# Reading an antibody interface on a glycosyltransferase

The target was a glycosyltransferase family 2 protein from Bacillota.

Target sequence: MSENKEPLVTTVITTYKRKPEIVKRALDSIVGQTYDNIEIFVVNDCPTDKKLIEDLKNMIASSSGDRTVHYIVVEKNGGACRARNIALEKAKGKYFACLDDDDEWLPKKIELQVRALEEHPDAVIAYCNAVIRYADIGKETVRFNKKTK

Starting antibody Fv, with heavy and light chains each numbered sequentially: VH: DVQLQESGPSLVKPSQTLSLTCSVTGDSVTGRLWSWIRKFPGNRLEYMGYVTPSGSTWYNPSLKSRISITRDTSKNQYYLDLNSVTTEDTATYYCANGSLRYWGQGTLVTVSA VL: DIVLTQSPATLSVTPGNSVSLSCRASQSVFGHLHWYQQKSHESPRLLIKAVKYLQSGIPSRFSGSGSGTDFTLSINSVETEDFGMYFCQQSSEETDTFGGGTKLEIK

In silico complex, binder last:
Amino acid sequence: MSENKEPLVTTVITTYKRKPEIVKRALDSIVGQTYDNIEIFVVNDCPTDKKLIEDLKNMIASSSGDRTVHYIVVEKNGGACRARNIALEKAKGKYFACLDDDDEWLPKKIELQVRALEEHPDAVIAYCNAVIRYADIGKETVRFNKKTK
Amino acid sequence: DVQLQESGPSLVKPSQTLSLTCSVTGDSVTGRLWSWIRKFPGNRLEYMGYVTPSGSTWYNPSLKSRISITRDTSKNQYYLDLNSVTTEDTATYYCANGSLRYWGQGTLVTVSA
Amino acid sequence: DIVLTQSPATLSVTPGNSVSLSCRASQSVFGHLHWYQQKSHESPRLLIKAVKYLQSGIPSRFSGSGSGTDFTLSINSVETEDFGMYFCQQSSEETDTFGGGTKLEIK
Repeated sequence: MSENKEPLVTTVITTYKRKPEIVKRALDSIVGQTYDNIEIFVVNDCPTDKKLIEDLKNMIASSSGDRTVHYIVVEKNGGACRARNIALEKAKGKYFACLDDDDEWLPKKIELQVRALEEHPDAVIAYCNAVIRYADIGKETVRFNKKTK
Repeated sequence: DVQLQESGPSLVKPSQTLSLTCSVTGDSVTGRLWSWIRKFPGNRLEYMGYVTPSGSTWYNPSLKSRISITRDTSKNQYYLDLNSVTTEDTATYYCANGSLRYWGQGTLVTVSA
Repeated sequence: DIVLTQSPATLSVTPGNSVSLSCRASQSVFGHLHWYQQKSHESPRLLIKAVKYLQSGIPSRFSGSGSGTDFTLSINSVETEDFGMYFCQQSSEETDTFGGGTKLEIK
């Protein structure tokens, strides 16, 4: 049954001292993806602002739809790279994608990237290192590295 | 369990605005990308447009001057307005989610004088 | 827009036999090709996502194959409940499009 299901994609929004409505725009863009099999992490890198922690929790609860959203408040501020690694350690997806808390993805972002990776198994490792071909098309929503095959 | 139900008039006169409602249960109208699709006599399907969780819209270029998709989060509904209809707009109209997994039952709208 | 051409337009089959339905795209859709069934007086039902991913609750007699521009929906040992319309749909570009459908009917 699960082998006939599209692969799980883990997505991560890391956030630090950002207004909930800005983070909501990023979250909404993942929730609205045309791809169904997504898990979402929101990693709050600001453990000292208790009002923001609660405001983000409430926003996530009202905005998650039927998506699985894991809200994590780090124990100590460590920067975006550490925050992403926290989500990566808990990720269950075959693929992992990061979205900055002030960006958004177009609705077909994940659908297009996953299928390109699935059609080129040898490119899975290389594409993950470079996300260039699809990131260039969706530049406003994904950071990337350049790569040739 | 997501369920969608279209409602609205079954008969609209030419030059009027066709207005339909999709009532969403089992999910929030802001919790998914929501779409309108129509099926013409003769089984041709057309993807009309969508509204995102953030409220942004996309419309098929063939319809963009006539189509509007809106929503009411307090009623958990989203809407289709198609302006200046002609008999060529006679079709069964469906609401659906973005991945086209969940579909409403469909409602036939006839445009006739 | 990407045109999807389905053939044949009508396919008559005796229950128990196997069939293949064709969908050809005017340009590569890179595996963003999906299959739907629509029976009389029902809404479309997603059968297969992204060429080959059989959806939950769909019988295993359905399968999909193909790449690039040429795609096939196969039904092994057709049952009476399978008669109806079949549509392909592509999502590889901003505007989604559908094929014109194949009617599967009893011979």

All structures and changes in binding described here were predicted by computation, and none was measured.

## The heavy chain around target D28, G32 and P107

The first mutant, heavy S54Y + G98N, had much lower predicted affinity than the starting design, which served as the reference. Heavy S54 had grazed target D28, and heavy G98 had grazed target T34. The mutant could not be placed reliably on the target, so its contacts were unknown. Larger side chains may have crowded the interface, but neither substitution was tested alone.

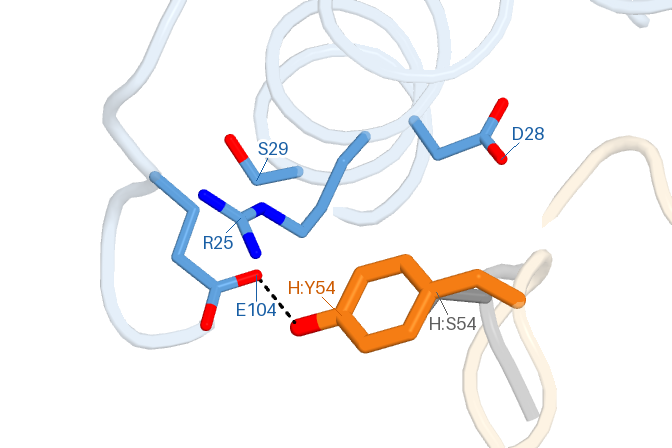
Heavy S54Y near target R25, D28, S29 and E104, with the old side chain in gray, the new one in orange and target residues in blue. In every panel, a dashed line is a polar contact in that particular model; the discussion ignores those that don't recur across predictions.

Heavy Y50I was strongly disfavored by the calculation. The tyrosine had rested against target P107, while isoleucine gave no trustworthy arrangement of the complex. Aromatic rings often stack well on proline, and a shorter, branched side chain probably could not replace that flat surface.

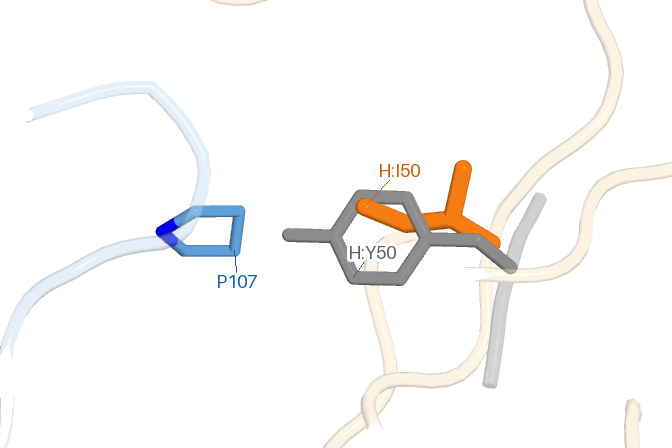
Heavy Y50I beside target P107.

For heavy L33E + Y50H, the predicted effect was strongly negative. Heavy L33 had lain against target G32 and P107, sharing the proline with heavy Y50, and the new contacts were too uncertain to read. Burying a charge on this nonpolar patch could have been costly, as could shrinking the aromatic ring.

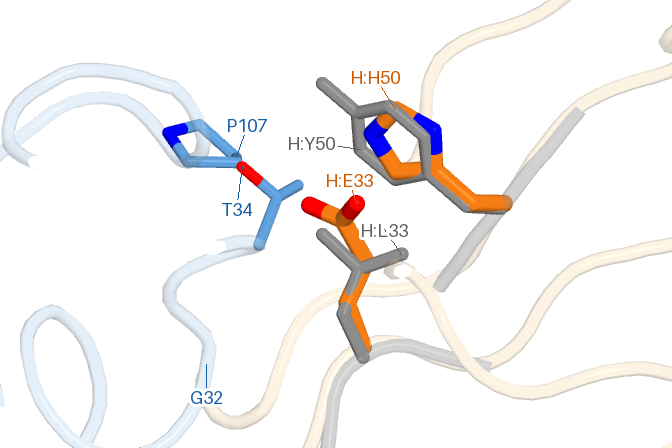
Heavy L33E + Y50H, laid onto the reference pose, with target G32, T34 and P107.

Combining heavy P53S + light H34N was expected to reduce affinity sharply. Heavy P53 had nestled against target D28, V31 and G32, whereas light H34 only skimmed target E111. With no dependable model of the mutant complex, loss of the proline's fit was a plausible cause, though the histidine might also have mattered.

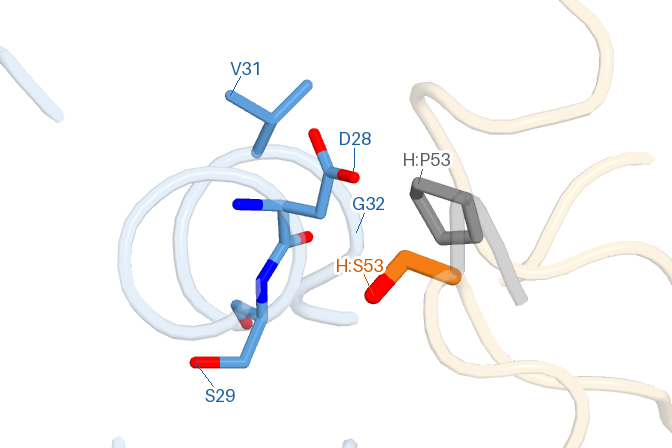
Heavy P53S near target D28, S29, V31 and G32.

Heavy P53T, made alone, also gave far lower predicted affinity. Again, no clear binding geometry emerged. That neither serine nor threonine appeared in a favored mutant suggested that this stretch of target helix suited proline's compact, nonpolar ring, or that CDR-H2 needed its rigidity. The starting design remained the reference.

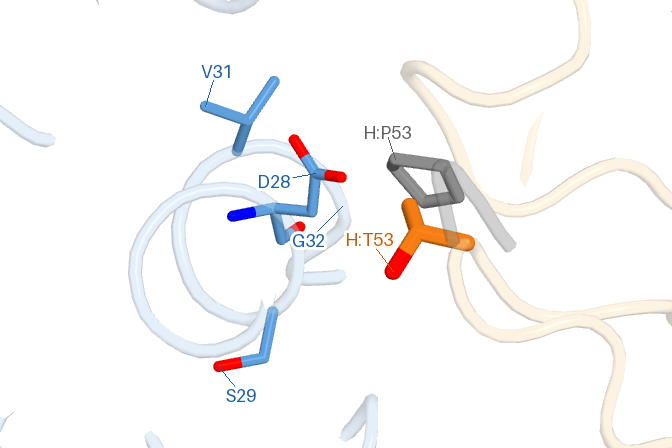
Heavy P53T near target D28, S29, V31 and G32.

## The light chain at target R115 and N4

Light H32N + L54F was favored by the calculation and became the new reference. Light H32 had leaned against target E111, L112 and R115, and the smaller asparagine kept only R115. Light L54 had scarcely reached target N4, whereas phenylalanine settled against it, with a hydrogen bond between their backbones.

Nearby, light K52 gained a backbone hydrogen bond to target N4 and light Y53 met target P7. Farther away, heavy D27 came to rest against target D66. A closer fit along the target's N-terminal loop may have helped, but the two substitutions could not be credited separately.

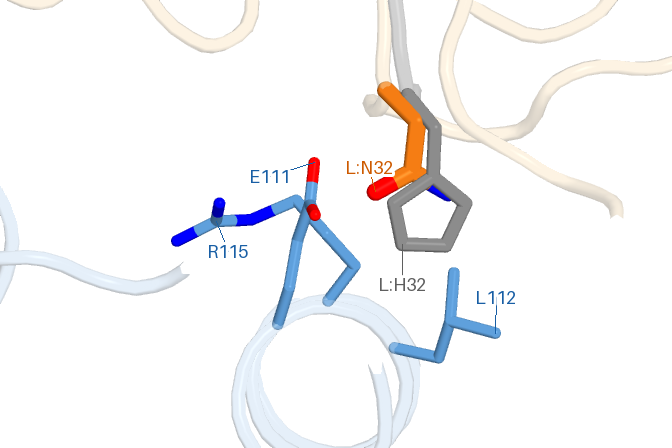
Light H32N with target E111, L112 and R115.

## CDR-H1 and CDR-L1

Predicted affinity fell steeply with heavy G31V. The glycine had made glancing contact with target V31, G65 and D66. Valine pressed against G65, but packing was lost between heavy D27 and target D66, heavy L33 and target G32, and heavy P53 and target V31. The added bulk, or the loss of glycine's backbone freedom, seemed to have unseated its neighbors.

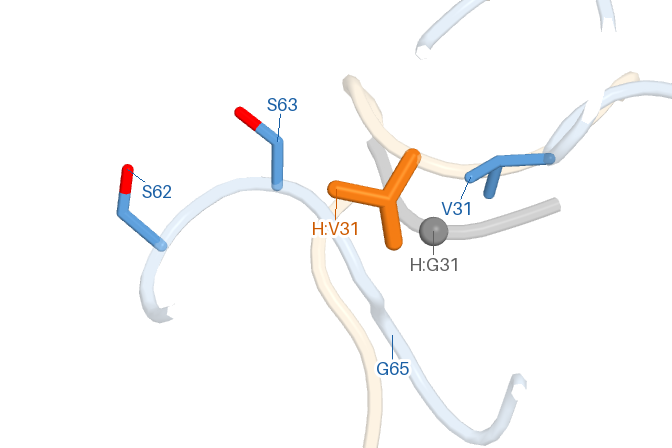
Heavy G31V near target V31, S62, S63 and G65.

Light F30L + S92K had a positive predicted effect, and both substitutions were carried into the reference. Light F30 had brushed target E119, while leucine had no consistent partner. Light position 92 stayed in marginal contact with target L112, and light F54 lost its packing against target N4. These contacts did not explain the gain.

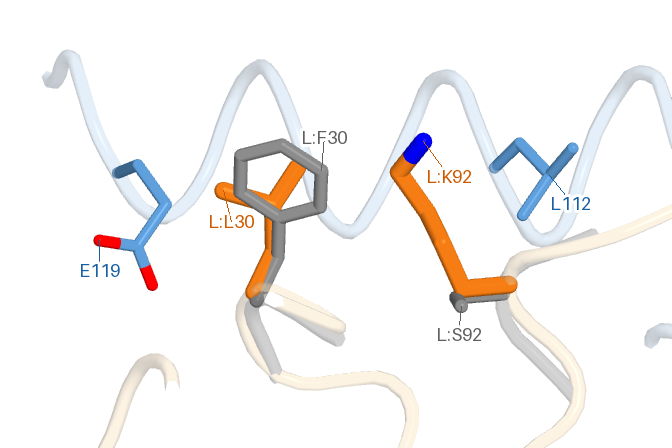
Light F30L + S92K with target L112 and E119.

Heavy R32K left predicted affinity essentially unchanged, so the reference kept arginine. Both side chains formed a salt bridge with target D66, suggesting that a positive charge within reach mattered more than the shape of the group carrying it.

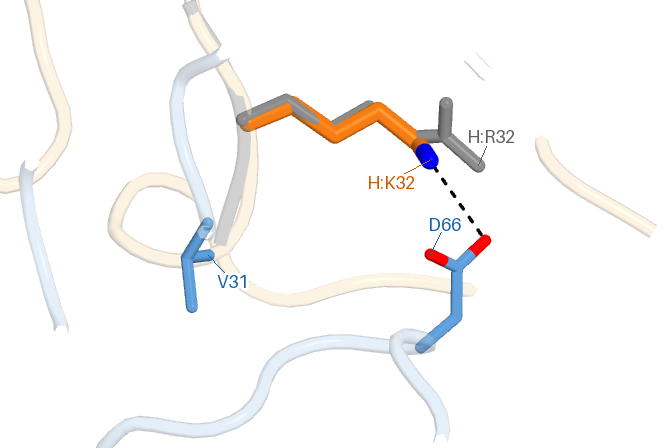
Heavy R32K with target V31 and D66.

## In and around CDR-L2 and CDR-H2

The calculation was indifferent to light S56V, which was not retained. Serine had only skirted target E3, and valine made fuller contact with it. Covering a charged residue so near the target's terminus, where a chain is often mobile, probably offered little.

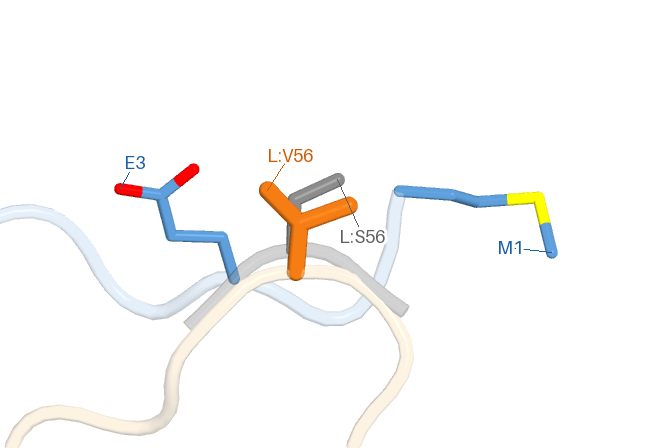
Light S56V near target M1 and E3.

Heavy S54K + light K49N was expected to reduce affinity greatly. Heavy position 54 exchanged its faint contact with target D28 for a salt bridge to target E104. In the light framework, K49 had been just within reach of target E6 and E111, and asparagine hydrogen-bonded to E6. Light N32 and S91 also gained hydrogen bonds to target R115, and light A50 met target E6.

The added contacts did not account for the loss. Removing a lysine near two glutamates may have hurt, or heavy position 54 may have needed a small residue, which would also fit the earlier tyrosine mutant.

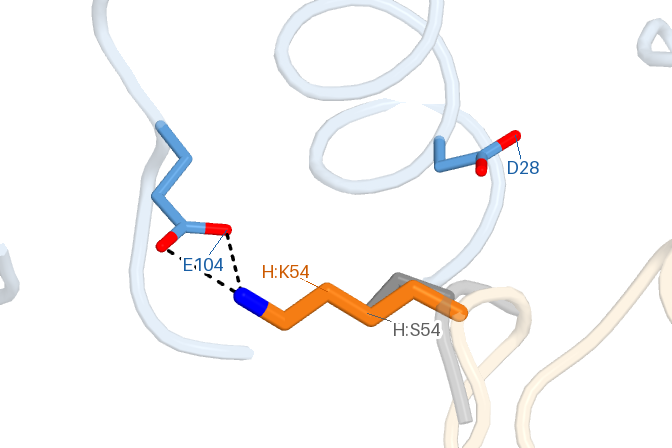
Heavy S54K with target D28 and E104.

## The light chain along the target's K108 to R115 helix

The calculation strongly disfavored light N32W + S91H. Tryptophan reached target L112 as well as the R115 that asparagine had touched. Histidine kept a hydrogen bond to target E111 and lay against K108 and E111, but the serine's backbone hydrogen bond to K108 disappeared.

Elsewhere, light G31 and H34 gained hydrogen bonds to target R115 and E111 respectively, and light K49 formed a salt bridge with target E6. Crowding by two larger rings, or the missing bond to K108, may have outweighed these additions.

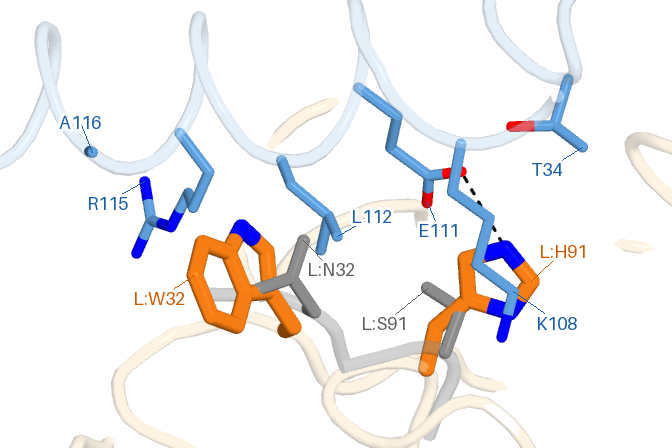
Light N32W + S91H with target K108, E111, L112 and R115.

## The target loops at N4 and D66

Light K52S was about neutral for predicted affinity, and the reference stayed as it was. The lysine's backbone hydrogen bond to target N4 was lost, and serine found no lasting contact in its place. That bond apparently contributed little.

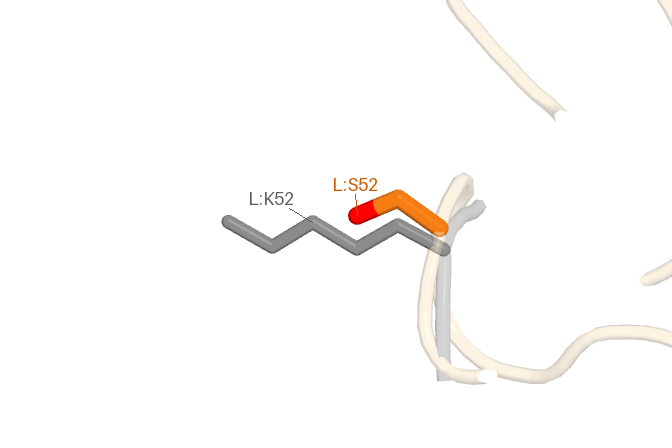
Light K52S, with no target residue close enough to be drawn.

Heavy D27S was expected to enhance affinity and was kept. The aspartate had placed a negative charge close to target D66, and serine replaced that likely repulsion with a hydrogen bond to the same residue. Heavy R32 also gained packing against D66, as did heavy S54 against target D28. A small, neutral hydrogen-bond donor appeared to suit this acidic loop.

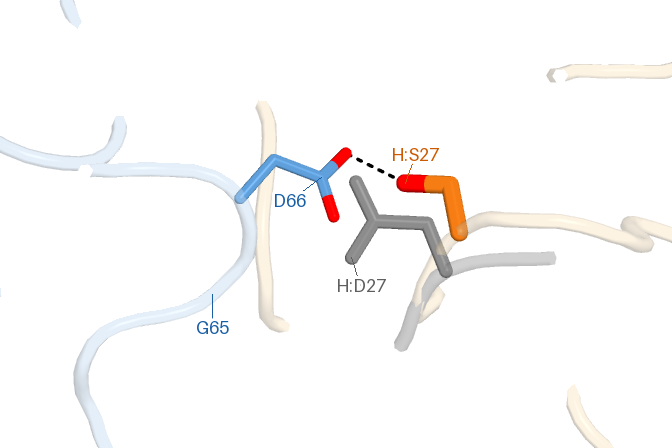
Heavy D27S with target G65 and D66.

## What the target wants from a binder

The best design carried heavy D27S with light F30L + H32N + L54F + S92K. Its predicted affinity was much higher than that of the starting design, and its interface was modelled with confidence.

Final sequences: VH: DVQLQESGPSLVKPSQTLSLTCSVTGSSVTGRLWSWIRKFPGNRLEYMGYVTPSGSTWYNPSLKSRISITRDTSKNQYYLDLNSVTTEDTATYYCANGSLRYWGQGTLVTVSA VL: DIVLTQSPATLSVTPGNSVSLSCRASQSVLGNLHWYQQKSHESPRLLIKAVKYFQSGIPSRFSGSGSGTDFTLSINSVETEDFGMYFCQQSKEETDTFGGGTKLEIK

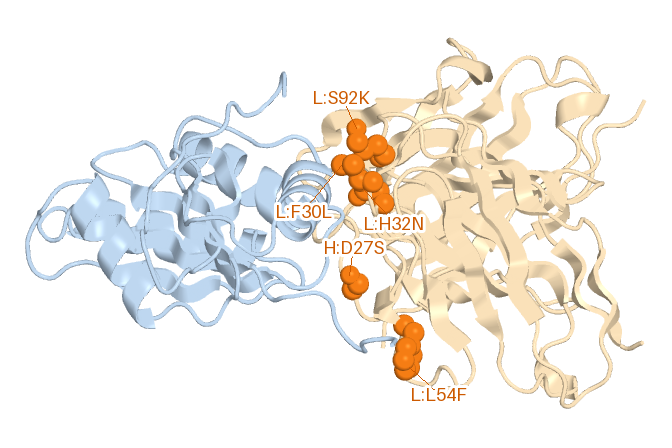
The whole final complex, with the target in pale blue, the binder in pale orange and side chains that differ from the start as orange spheres.

On the heavy chain, the predictions favored a snug, largely nonpolar patch: leucine at 33 and tyrosine at 50 around target P107, and proline at 53 against target D28, V31 and G32. Target D66 was best served by a neutral hydrogen-bonding residue at heavy 27 and either arginine or lysine at heavy 32. Heavy S99 and R101, which were never varied, held target D36 through a hydrogen bond and a salt bridge.

On the light chain, the favored design met the target helix with modest side chains, placing N32 and A50 against R115 and using S91 to hydrogen-bond with K108 and E111. Light E93 and D96 also engaged target K108, while light Y53 lay along the N-terminal loop and hydrogen-bonded to target E118, although no alternatives were tried at these positions. Light L30, N32, F54 and K92 were favored only as members of pairs, and light 52 and 56 tolerated the changes tried.

The predictions argued against an acid beside target D66, replacing the rings at heavy 50 and 53, and adding bulk at heavy 31. Paired substitutions also cast doubt on larger residues at heavy 54 and 98 and light 32 and 91. Extra contacts alone were a poor guide, since some mutants gained several and still had far lower predicted affinity.